# A nanobody against a helical face of a DUF6973 protein

The surface that this nanobody covers is mostly helical, with tryptophans and aliphatic side chains lying among lysines and histidines. It belongs to a DUF6973 domain-containing protein from Flavobacteriaceae, and the sequence used may represent just one domain.

Target: MSVSNQHYGRSHYKNGPANAFRHAFWNYLIAKKCHLISKNKVRALIWSEKITDWHEEAFQNRELARKMDLHNNEVGRFIFLKYSSYAKNEVINILKQMTRASSKVDSNSNFANFKNKLVHIIDE

Starting nanobody: EVQLVESGGGLVQPGRSLTLSCAASGFTSDIYVMGWYRQAPGKQRELVAAIIFGFPSYADSVKGRFTISRDNAKNSIYLQMNSLRPEDTALYYCAAFDIESDRDYWGQGTQVTVSS

Predicted starting complex, target first:
Amino acid sequence: MSVSNQHYGRSHYKNGPANAFRHAFWNYLIAKKCHLISKNKVRALIWSEKITDWHEEAFQNRELARKMDLHNNEVGRFIFLKYSSYAKNEVINILKQMTRASSKVDSNSNFANFKNKLVHIIDE
Amino acid sequence: EVQLVESGGGLVQPGRSLTLSCAASGFTSDIYVMGWYRQAPGKQRELVAAIIFGFPSYADSVKGRFTISRDNAKNSIYLQMNSLRPEDTALYYCAAFDIESDRDYWGQGTQVTVSS
């Protein structure tokens, strides 16, 4: 437990693949809750995007980290659309697989090349 | 009318704790997104902590030291601030975001000063 936590803590927490997982899964959960309230998938996407954009604008981040987080947030909304009928634990497993396949990006990267794929700044 | 009223600010020494409270009234619909912002002199206002459908999130600078919580029955949110540092000195605002109307609501702010 403690060795595993120390190993994953800092780099995964900030800008690594674990951060990409957390952003996508959080957005998936937000979109699901918005859908439960609105009963309309299009409205759920609009509401969830407003909430998570508000969150990203409110926290100060370097420009690259902001672009990464916004990208991974969008992937989470894509996962909501694609897997909205799946159980939460099934979605967690799908996102874990996508996290292992996450691509490293930098300030020169074209994020359009990673549509619907997770990205990160710092390798583990 | 909609009001957000903060309390609990003050002057404290480094390493001490404070609890901020925000009472919300006048809302005619459910509000799912609330949080605490702060603004230090000469700096931009920043979100410190938020609760979104019960999911807490935190600025990196406060993770592990601050805890946001919500009492839905009283329509109030709280910020427990532990291990306070001089850089936490700021005016702290309670905020709510109504996602349906795309409108922000703000309190007047409560001052927190951390100084020896």
């Amino acid at each position: 437990m403690s060795v595993s936590n120390q190993h994953y803590g800092r780099s995964h927490y900030k800008n690594g693949p674990a951060n990409a997982f957390r952003h996508a899964f959080w957005n998936y959960l937000i979109a699901k809750k918005c859908h439960l309230i609105s009963k309309n998938k299009v409205r759920a996407l609009i509401w969830s995007e407003k909430i998570t954009d508000w969150h990203e604008e409110a926290f100060q981040n370097r420009e690259l980290a902001r672009k990464m987080d916004l990208h991974n947030n969008e992937v989470g909304r894509f996962i909501f659309l694609k897997y909205s009928s799946y159980a939460k634990n099934e979605v967690i497993n799908i996102l874990k697989q996508m996290t292992r396949a996450s691509s490293k990006v930098d300030s020169n990267s074209n994020f359009a090349n990673f549509k619907n794929k997770l990205v990160h700044i710092i390798d583990e | 009318e909609v009001q957000l009223v903060e309390s609990g600010g003050g002057l404290v020494q480094p390493g001490r704790s404070l609890t901020l409270s925000c009472a919300a009234s006048g809302f005619t619909s459910d509000i799912y997104v609330m949080g605490w912002y702060r603004q230090a002199p000469g700096k931009q206002r920043e979100l410190v902590a938020a609760i979104i459908f019960g999911f807490p999130s935190y600025a990196d600078s406060v993770k592990g030291r601050f805890t946001i919580s919500r009492d839905n029955a009283k329509n109030s949110i709280y910020l427990q601030m532990n291990s306070l540092r001089p850089e936490d000195t700021a005016l702290y605002y309670c905020a709510a975001f109504d996602i349906e109307s795309d409108r922000d609501y703000w309190g007047q702010g409560t001052q927190v000063t951390v100084s020896s």

All structures and outcomes here are computational predictions, and none has been tested by experiment. Residues are numbered sequentially along each chain, without an antibody numbering scheme. Each trial mutates the best design so far, called the reference, and is compared with it. The starting nanobody cannot be placed on the target with confidence.

## CDR3 and the helix bearing target Trp47

Trial 1 combines P56T in CDR2 with I99W in CDR3, and the variant ranks higher. A defined pose emerges in which binder Trp99 rests on target Trp47 and Ile51, while binder Thr56 makes no consistent contact. A broad indole ring plausibly suits this nonpolar patch, but replacing proline could also free the CDR2 backbone, so neither mutation can take sole credit. Both enter the reference.

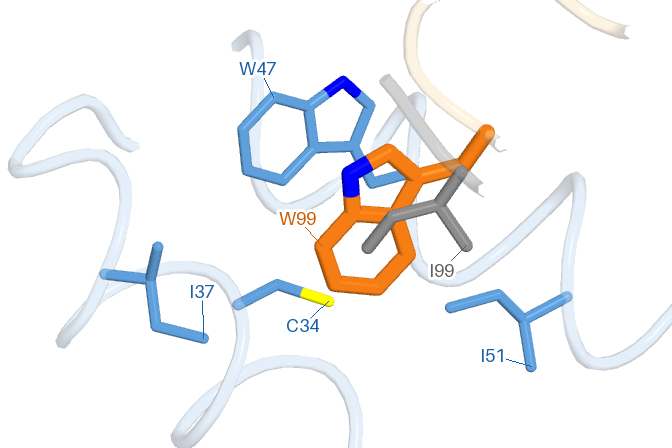
I99W beside target Cys34, Ile37, Trp47 and Ile51, with the old side chain in gray, the new one in orange and target residues in blue. The close-ups each come from a single predicted structure, whose polar contacts are dashed; some don't hold up in repeat predictions, and the text doesn't count them.

Trial 2 pairs W99V with D102S, and predicted affinity is essentially unchanged. Binder Val99 keeps the contacts with target Trp47 and Ile51 and adds packing and a backbone hydrogen bond to target Lys50. Binder Ser102 also hydrogen-bonds to that lysine, which the aspartate only grazed. Other packing is gained, although binder Ile52 leaves target Trp54. The rearrangement brings no net benefit, and the reference stands.

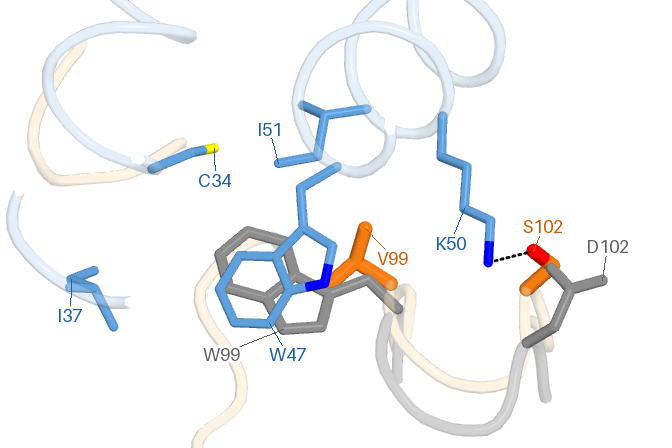
W99V and D102S with target Trp47, Lys50 and Ile51.

In trial 3, D102S alone is predicted to stabilize the complex. Serine, like aspartate, only brushes target Lys50, so the contacts do not explain the gain. Comparison with trial 2 suggests that tryptophan serves better than valine at binder position 99 in this background. Ser102 is carried forward.

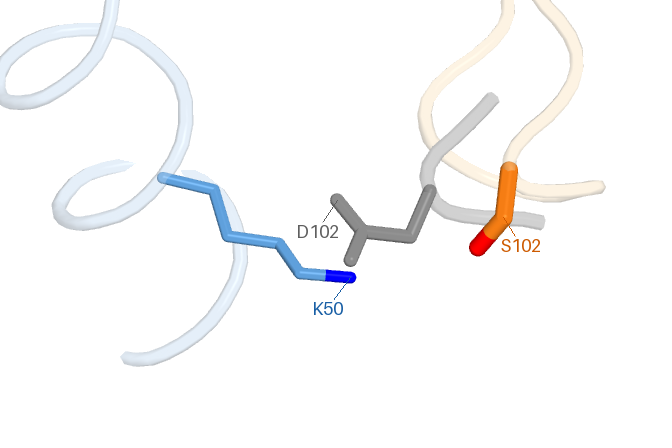
D102S next to target Lys50.

## CDR2 and the helix bearing target Lys33

Trial 4 introduces I52W and F53Y, and the design ranks far lower. In the reference, binder Ile52 sits among target Trp26, Ile51, Trp54 and His55, while binder Phe53 lies against target Ile30, Lys33, Cys34 and Ile37. The variant has no reliable pose and is discarded. Both mutations add bulk at closely surrounded positions, so crowding is a reasonable inference, though either could be responsible.

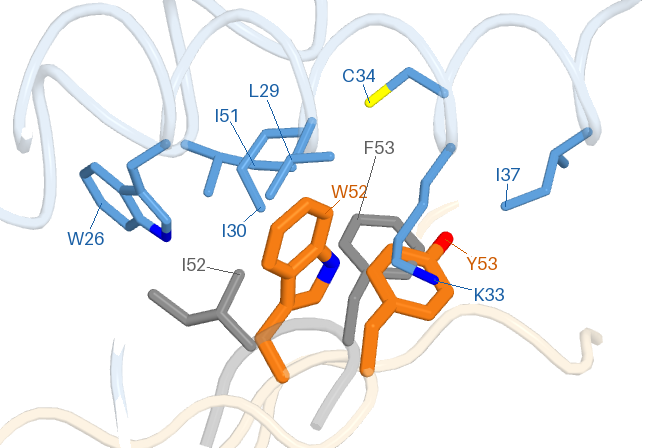
I52W and F53Y laid onto the earlier design's pose, near target Trp26, Ile30, Lys33 and Ile51.

With F53E and A59I, trial 5 ranks about level with the reference, which is retained. Binder Glu53 gives up target Cys34 and Ile37 but still packs against Ile30 and Lys33, forming a salt bridge with the lysine. Binder Ile59 scarcely reaches target Phe59, against which the alanine packed. The pose shifts, bringing binder Ile31 onto target Cys34 and Ile37. The charge pair and this substitute packing may offset the loss of the ring.

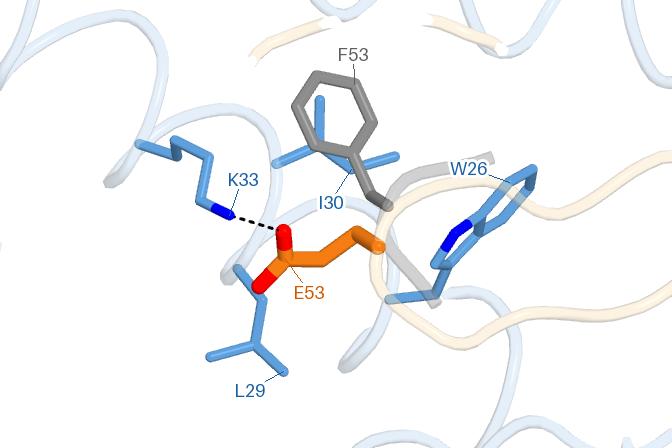
F53E with target Trp26, Leu29, Ile30 and Lys33, the old binder laid onto the new pose.

Trial 6 makes the single mutation F53L, and the nanobody is predicted to bind more weakly. Leucine holds on to target Ile30 and Lys33 and gains a backbone hydrogen bond to the latter, but no longer reaches Cys34 or Ile37. Binder Tyr37 and Leu47 also lose their contacts with target Trp54. The smaller side chain seems to cover this patch less well, and phenylalanine stays.

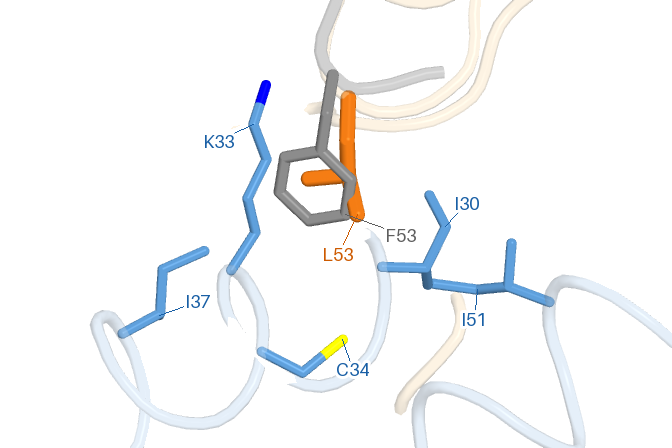
F53L among target Ile30, Lys33, Cys34 and Ile37.

F55R and S102L, in trial 7, are predicted to destabilize the complex severely, and neither is kept. Binder Phe55 had packed against target Trp26, Leu29, Ile30 and Lys33, whereas binder Ser102 hardly met the target. The variant cannot be placed with confidence. Arginine would put a positive charge on a largely nonpolar patch beside a lysine, a likely mismatch, but the leucine may contribute too.

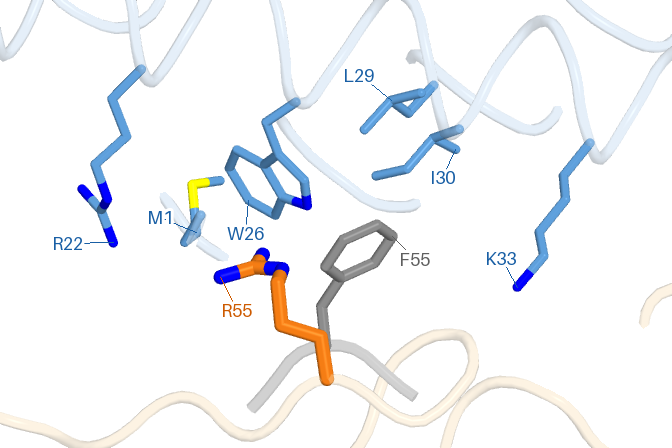
F55R with target Arg22, Trp26, Leu29, Ile30 and Lys33.

Trial 8 combines I52L and F53W, and predicted affinity is far lower. No dependable pose remains to show the packing that binder Ile52 and Phe53 made around target Trp26, Ile30 and Ile51. As in trial 4, a reshaped side chain at 52 accompanies a larger ring at 53. The pair may fit poorly between the target helices, and the reference is unchanged.

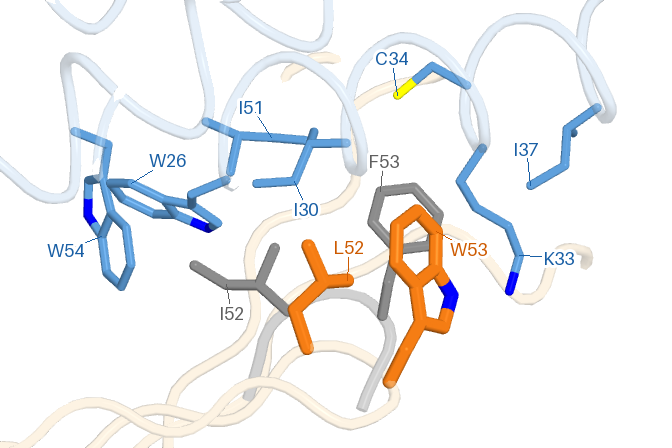
F53W and I52L near target Trp26, Ile30, Cys34, Ile51 and Trp54.

Trial 9 joins F53L to W99V and leaves predicted affinity about where it was. Binder Leu53 behaves as in trial 6. Binder Trp99, which in this reference lies on target Ile51 and Trp54, gives way to a valine that touches target Trp47, Lys50 and Ile51 and makes a backbone hydrogen bond to the lysine. Binder Glu100 gains a hydrogen bond to target Trp47. Since F53L alone ranks lower, valine appears to compensate in this setting, but the pair is not adopted.

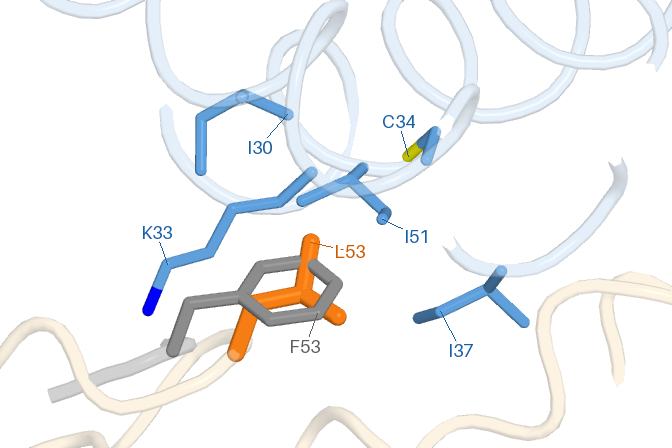
F53L beside target Ile30, Lys33, Cys34, Ile37 and Ile51.

In trial 10, F53Y with A59Y ranks far lower and is dropped. The pose becomes uncertain. Tyrosine at binder position 53 would bring a hydroxyl to the mostly nonpolar patch around target Cys34 and Ile37, and at 59 it would put a large ring where a methyl group met target Phe59. Either might disturb the fit.

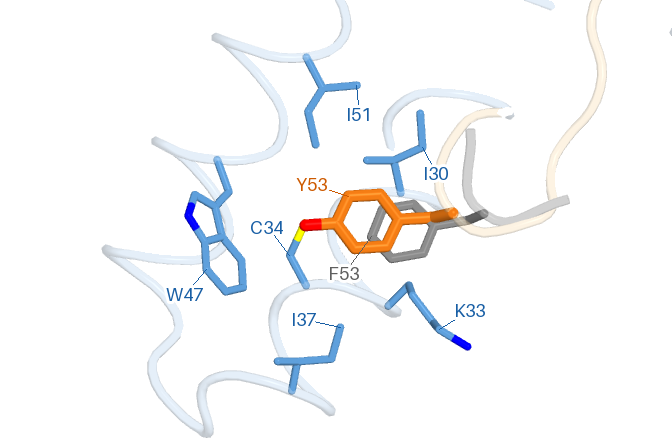
F53Y with target Ile30, Lys33, Cys34 and Ile37.

Trial 11 tests F55H, which is predicted to weaken binding. Where phenylalanine spanned target Trp26, Leu29, Ile30 and Lys33, histidine retains only Trp26. Contacts also rearrange elsewhere, with binder Val33 leaving target Ile51. The smaller, more polar ring appears to be a poor substitute on this hydrophobic surface, a reading consistent with trial 7. The reference keeps Phe55.

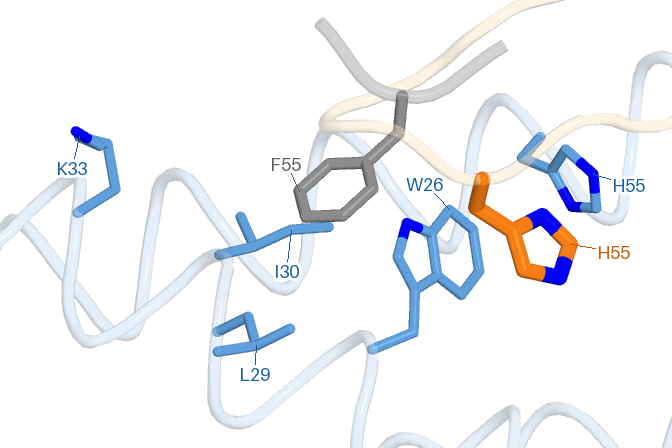
F55H facing target Trp26, Leu29, Ile30 and Lys33.

## CDR1 and CDR3 around target Lys50, Ile51 and Trp54

S102P, the mutation in trial 12, is predicted to destabilize the complex greatly. Proline skims target Lys50 just as serine did, and binder Trp99 even gains packing on target Cys34 and Ile37, so the contacts do not account for the penalty. Proline restricts the backbone and lacks an amide hydrogen, which could strain CDR3. Serine is retained.

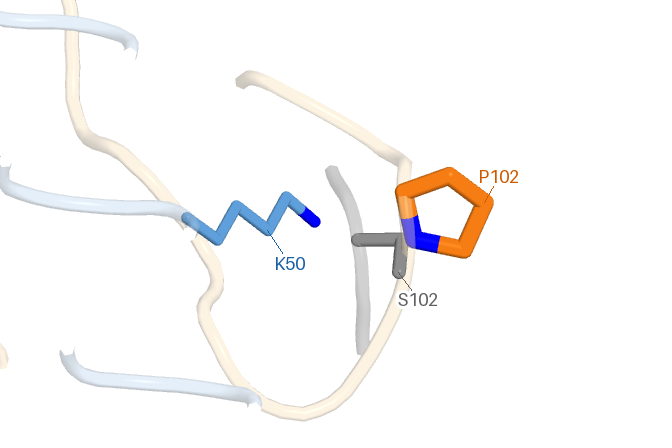
S102P next to target Lys50.

Trial 13 brings together Y32L and F97L, and the variant is predicted to bind far more weakly. Binder Tyr32 had rested on target Ile37, while binder Phe97 had no persistent contact. With both rings removed, the nanobody finds no convincing placement. Lost packing or lost internal support for the loops could be the cause, and neither mutation is carried forward.

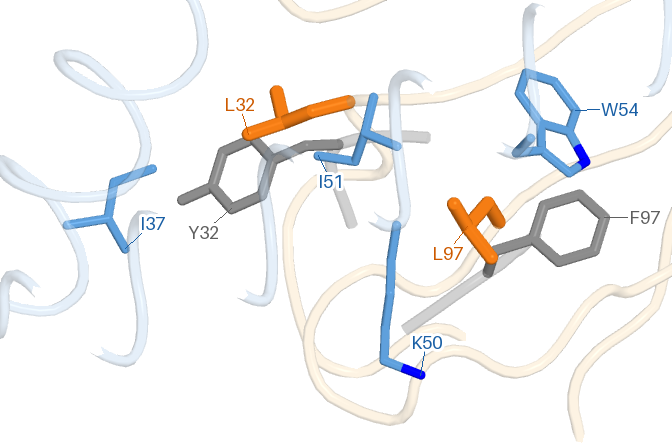
F97L and Y32L with target Ile37, Lys50, Ile51 and Trp54.

Trial 14 brings together D30I and F97Y, and the variant is predicted to bind far more tightly. Neither original residue had a steady contact, and binder Ile30 still has none, but binder Tyr97 now packs against target Trp54. Binder Asp104 replaces binder Tyr37 as the hydrogen-bond partner of that tryptophan, and binder Trp99 gains a backbone hydrogen bond to target Lys50. These changes suggest a better seated CDR3, although removing the charge in CDR1 may also matter. Both mutations join the reference.

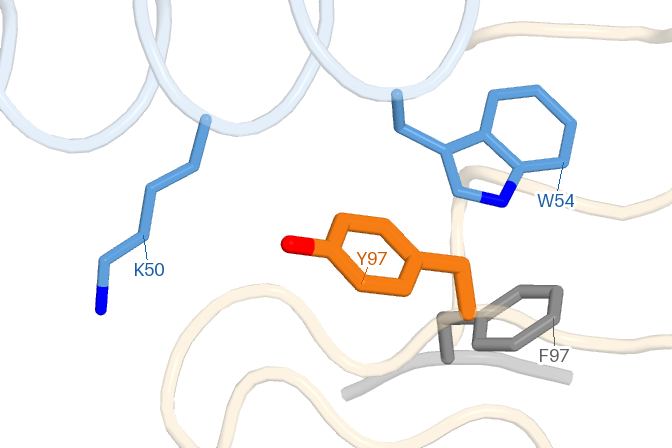
F97Y beside target Lys50 and Trp54.

For trial 15, with V33I and E100D, predicted affinity is much lower. Binder Val33 had fitted against target Ile51 and Trp54, and binder Glu100 against target Trp47. The variant lacks a trustworthy pose and is set aside. One side chain grows by a methylene group and the other shrinks by one, suggesting that size matters closely at one or both positions.

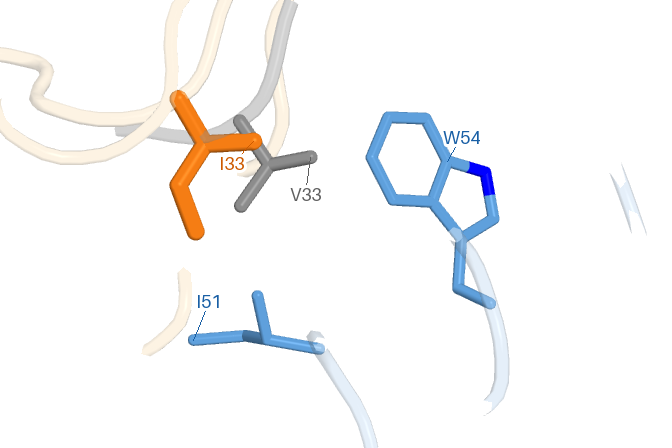
V33I with target Ile51 and Trp54.

Trial 16 combines I31L and F53L and ranks far lower, leaving the reference in place. The pose shifts, and binder Leu31 reaches target Trp47, where isoleucine had no stable partner. Binder Leu53 keeps only target Lys33, through packing and a backbone hydrogen bond. Binder Tyr32, Val33 and Ile52 lose target Ile37, Ile51 and Trp26, respectively. The new contacts apparently cannot repay this wider loss.

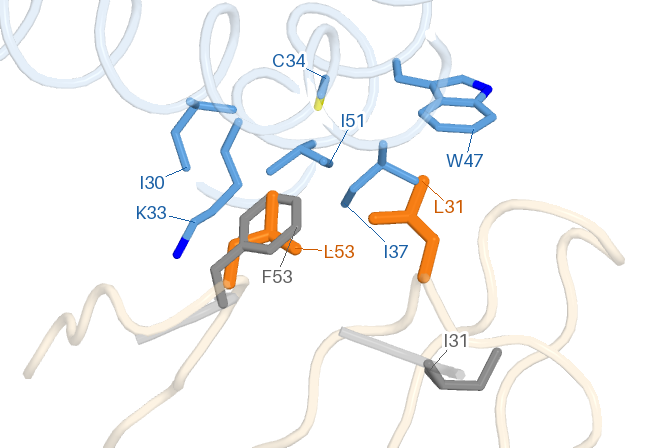
F53L and I31L near target Ile30, Lys33, Ile37 and Trp47.

In trial 17, W99V alone is predicted to destabilize the complex sharply, and tryptophan stays. Valine still touches target Trp47, Lys50 and Ile51, but the backbone hydrogen bond to Lys50 disappears. Binder Ile52 leaves target Trp54, while binder Phe53 gains target Ile51. Valine does form that hydrogen bond in trials 2 and 9, so its effect probably depends on how the surrounding residues seat the loop.

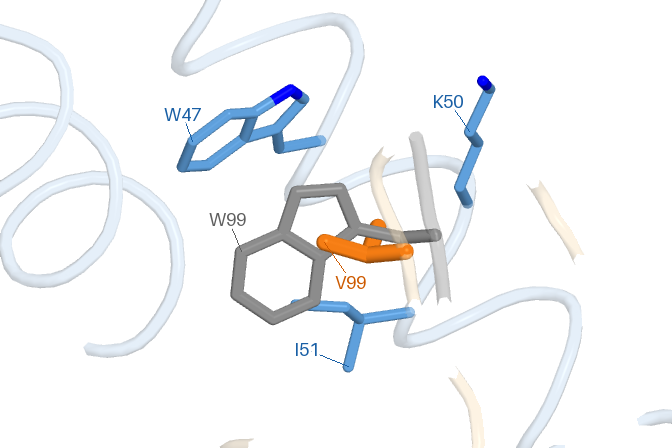
W99V against target Trp47, Lys50 and Ile51.

## The interface as a whole

The best design is that of trial 14, which carries D30I, P56T, F97Y, I99W and D102S. It ranks far higher than the start, and its interface is predicted with confidence.

Final nanobody: EVQLVESGGGLVQPGRSLTLSCAASGFTSIIYVMGWYRQAPGKQRELVAAIIFGFTSYADSVKGRFTISRDNAKNSIYLQMNSLRPEDTALYYCAAYDWESSRDYWGQGTQVTVSS

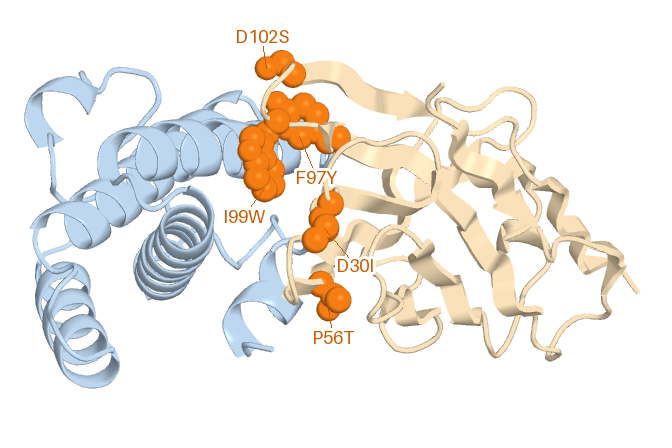
The whole final complex, with the target in pale blue, the binder in pale orange and side chains that differ from the start as orange spheres.

The predictions favor a hydrophobic CDR2 of closely matched shape. Binder Ile52 bridges target Trp26, Ile51, Trp54 and His55. Binder Phe53 covers target Ile30, Lys33, Cys34 and Ile37, and binder Phe55 covers target Trp26, Leu29 and Ile30. Phenylalanine outranks the single replacement tried at each of these two positions. Glutamate or leucine at 53 draws level only alongside a particular second mutation.

In CDR3, the favored arrangement has Tyr97 packing on target Trp54, Asp104 hydrogen-bonding to it, and Trp99 lying across target Trp47, Lys50 and Ile51 with a backbone hydrogen bond to the lysine. Serine is preferred at binder position 102 despite its marginal contact. Binder Tyr32, Val33, Leu47, Ala50 and Glu100 supply the surrounding packing, and binder Ser57 hydrogen-bonds to target His55.

The predictions argue against histidine at binder position 55, proline at 102 and, in the final background, valine at 99. With less certainty, because these mutations come in pairs, they also disfavor reshaping Ile52, enlarging the ring at 53, placing arginine at 55, removing the rings at 32 and 97, and resizing Val33 and Glu100.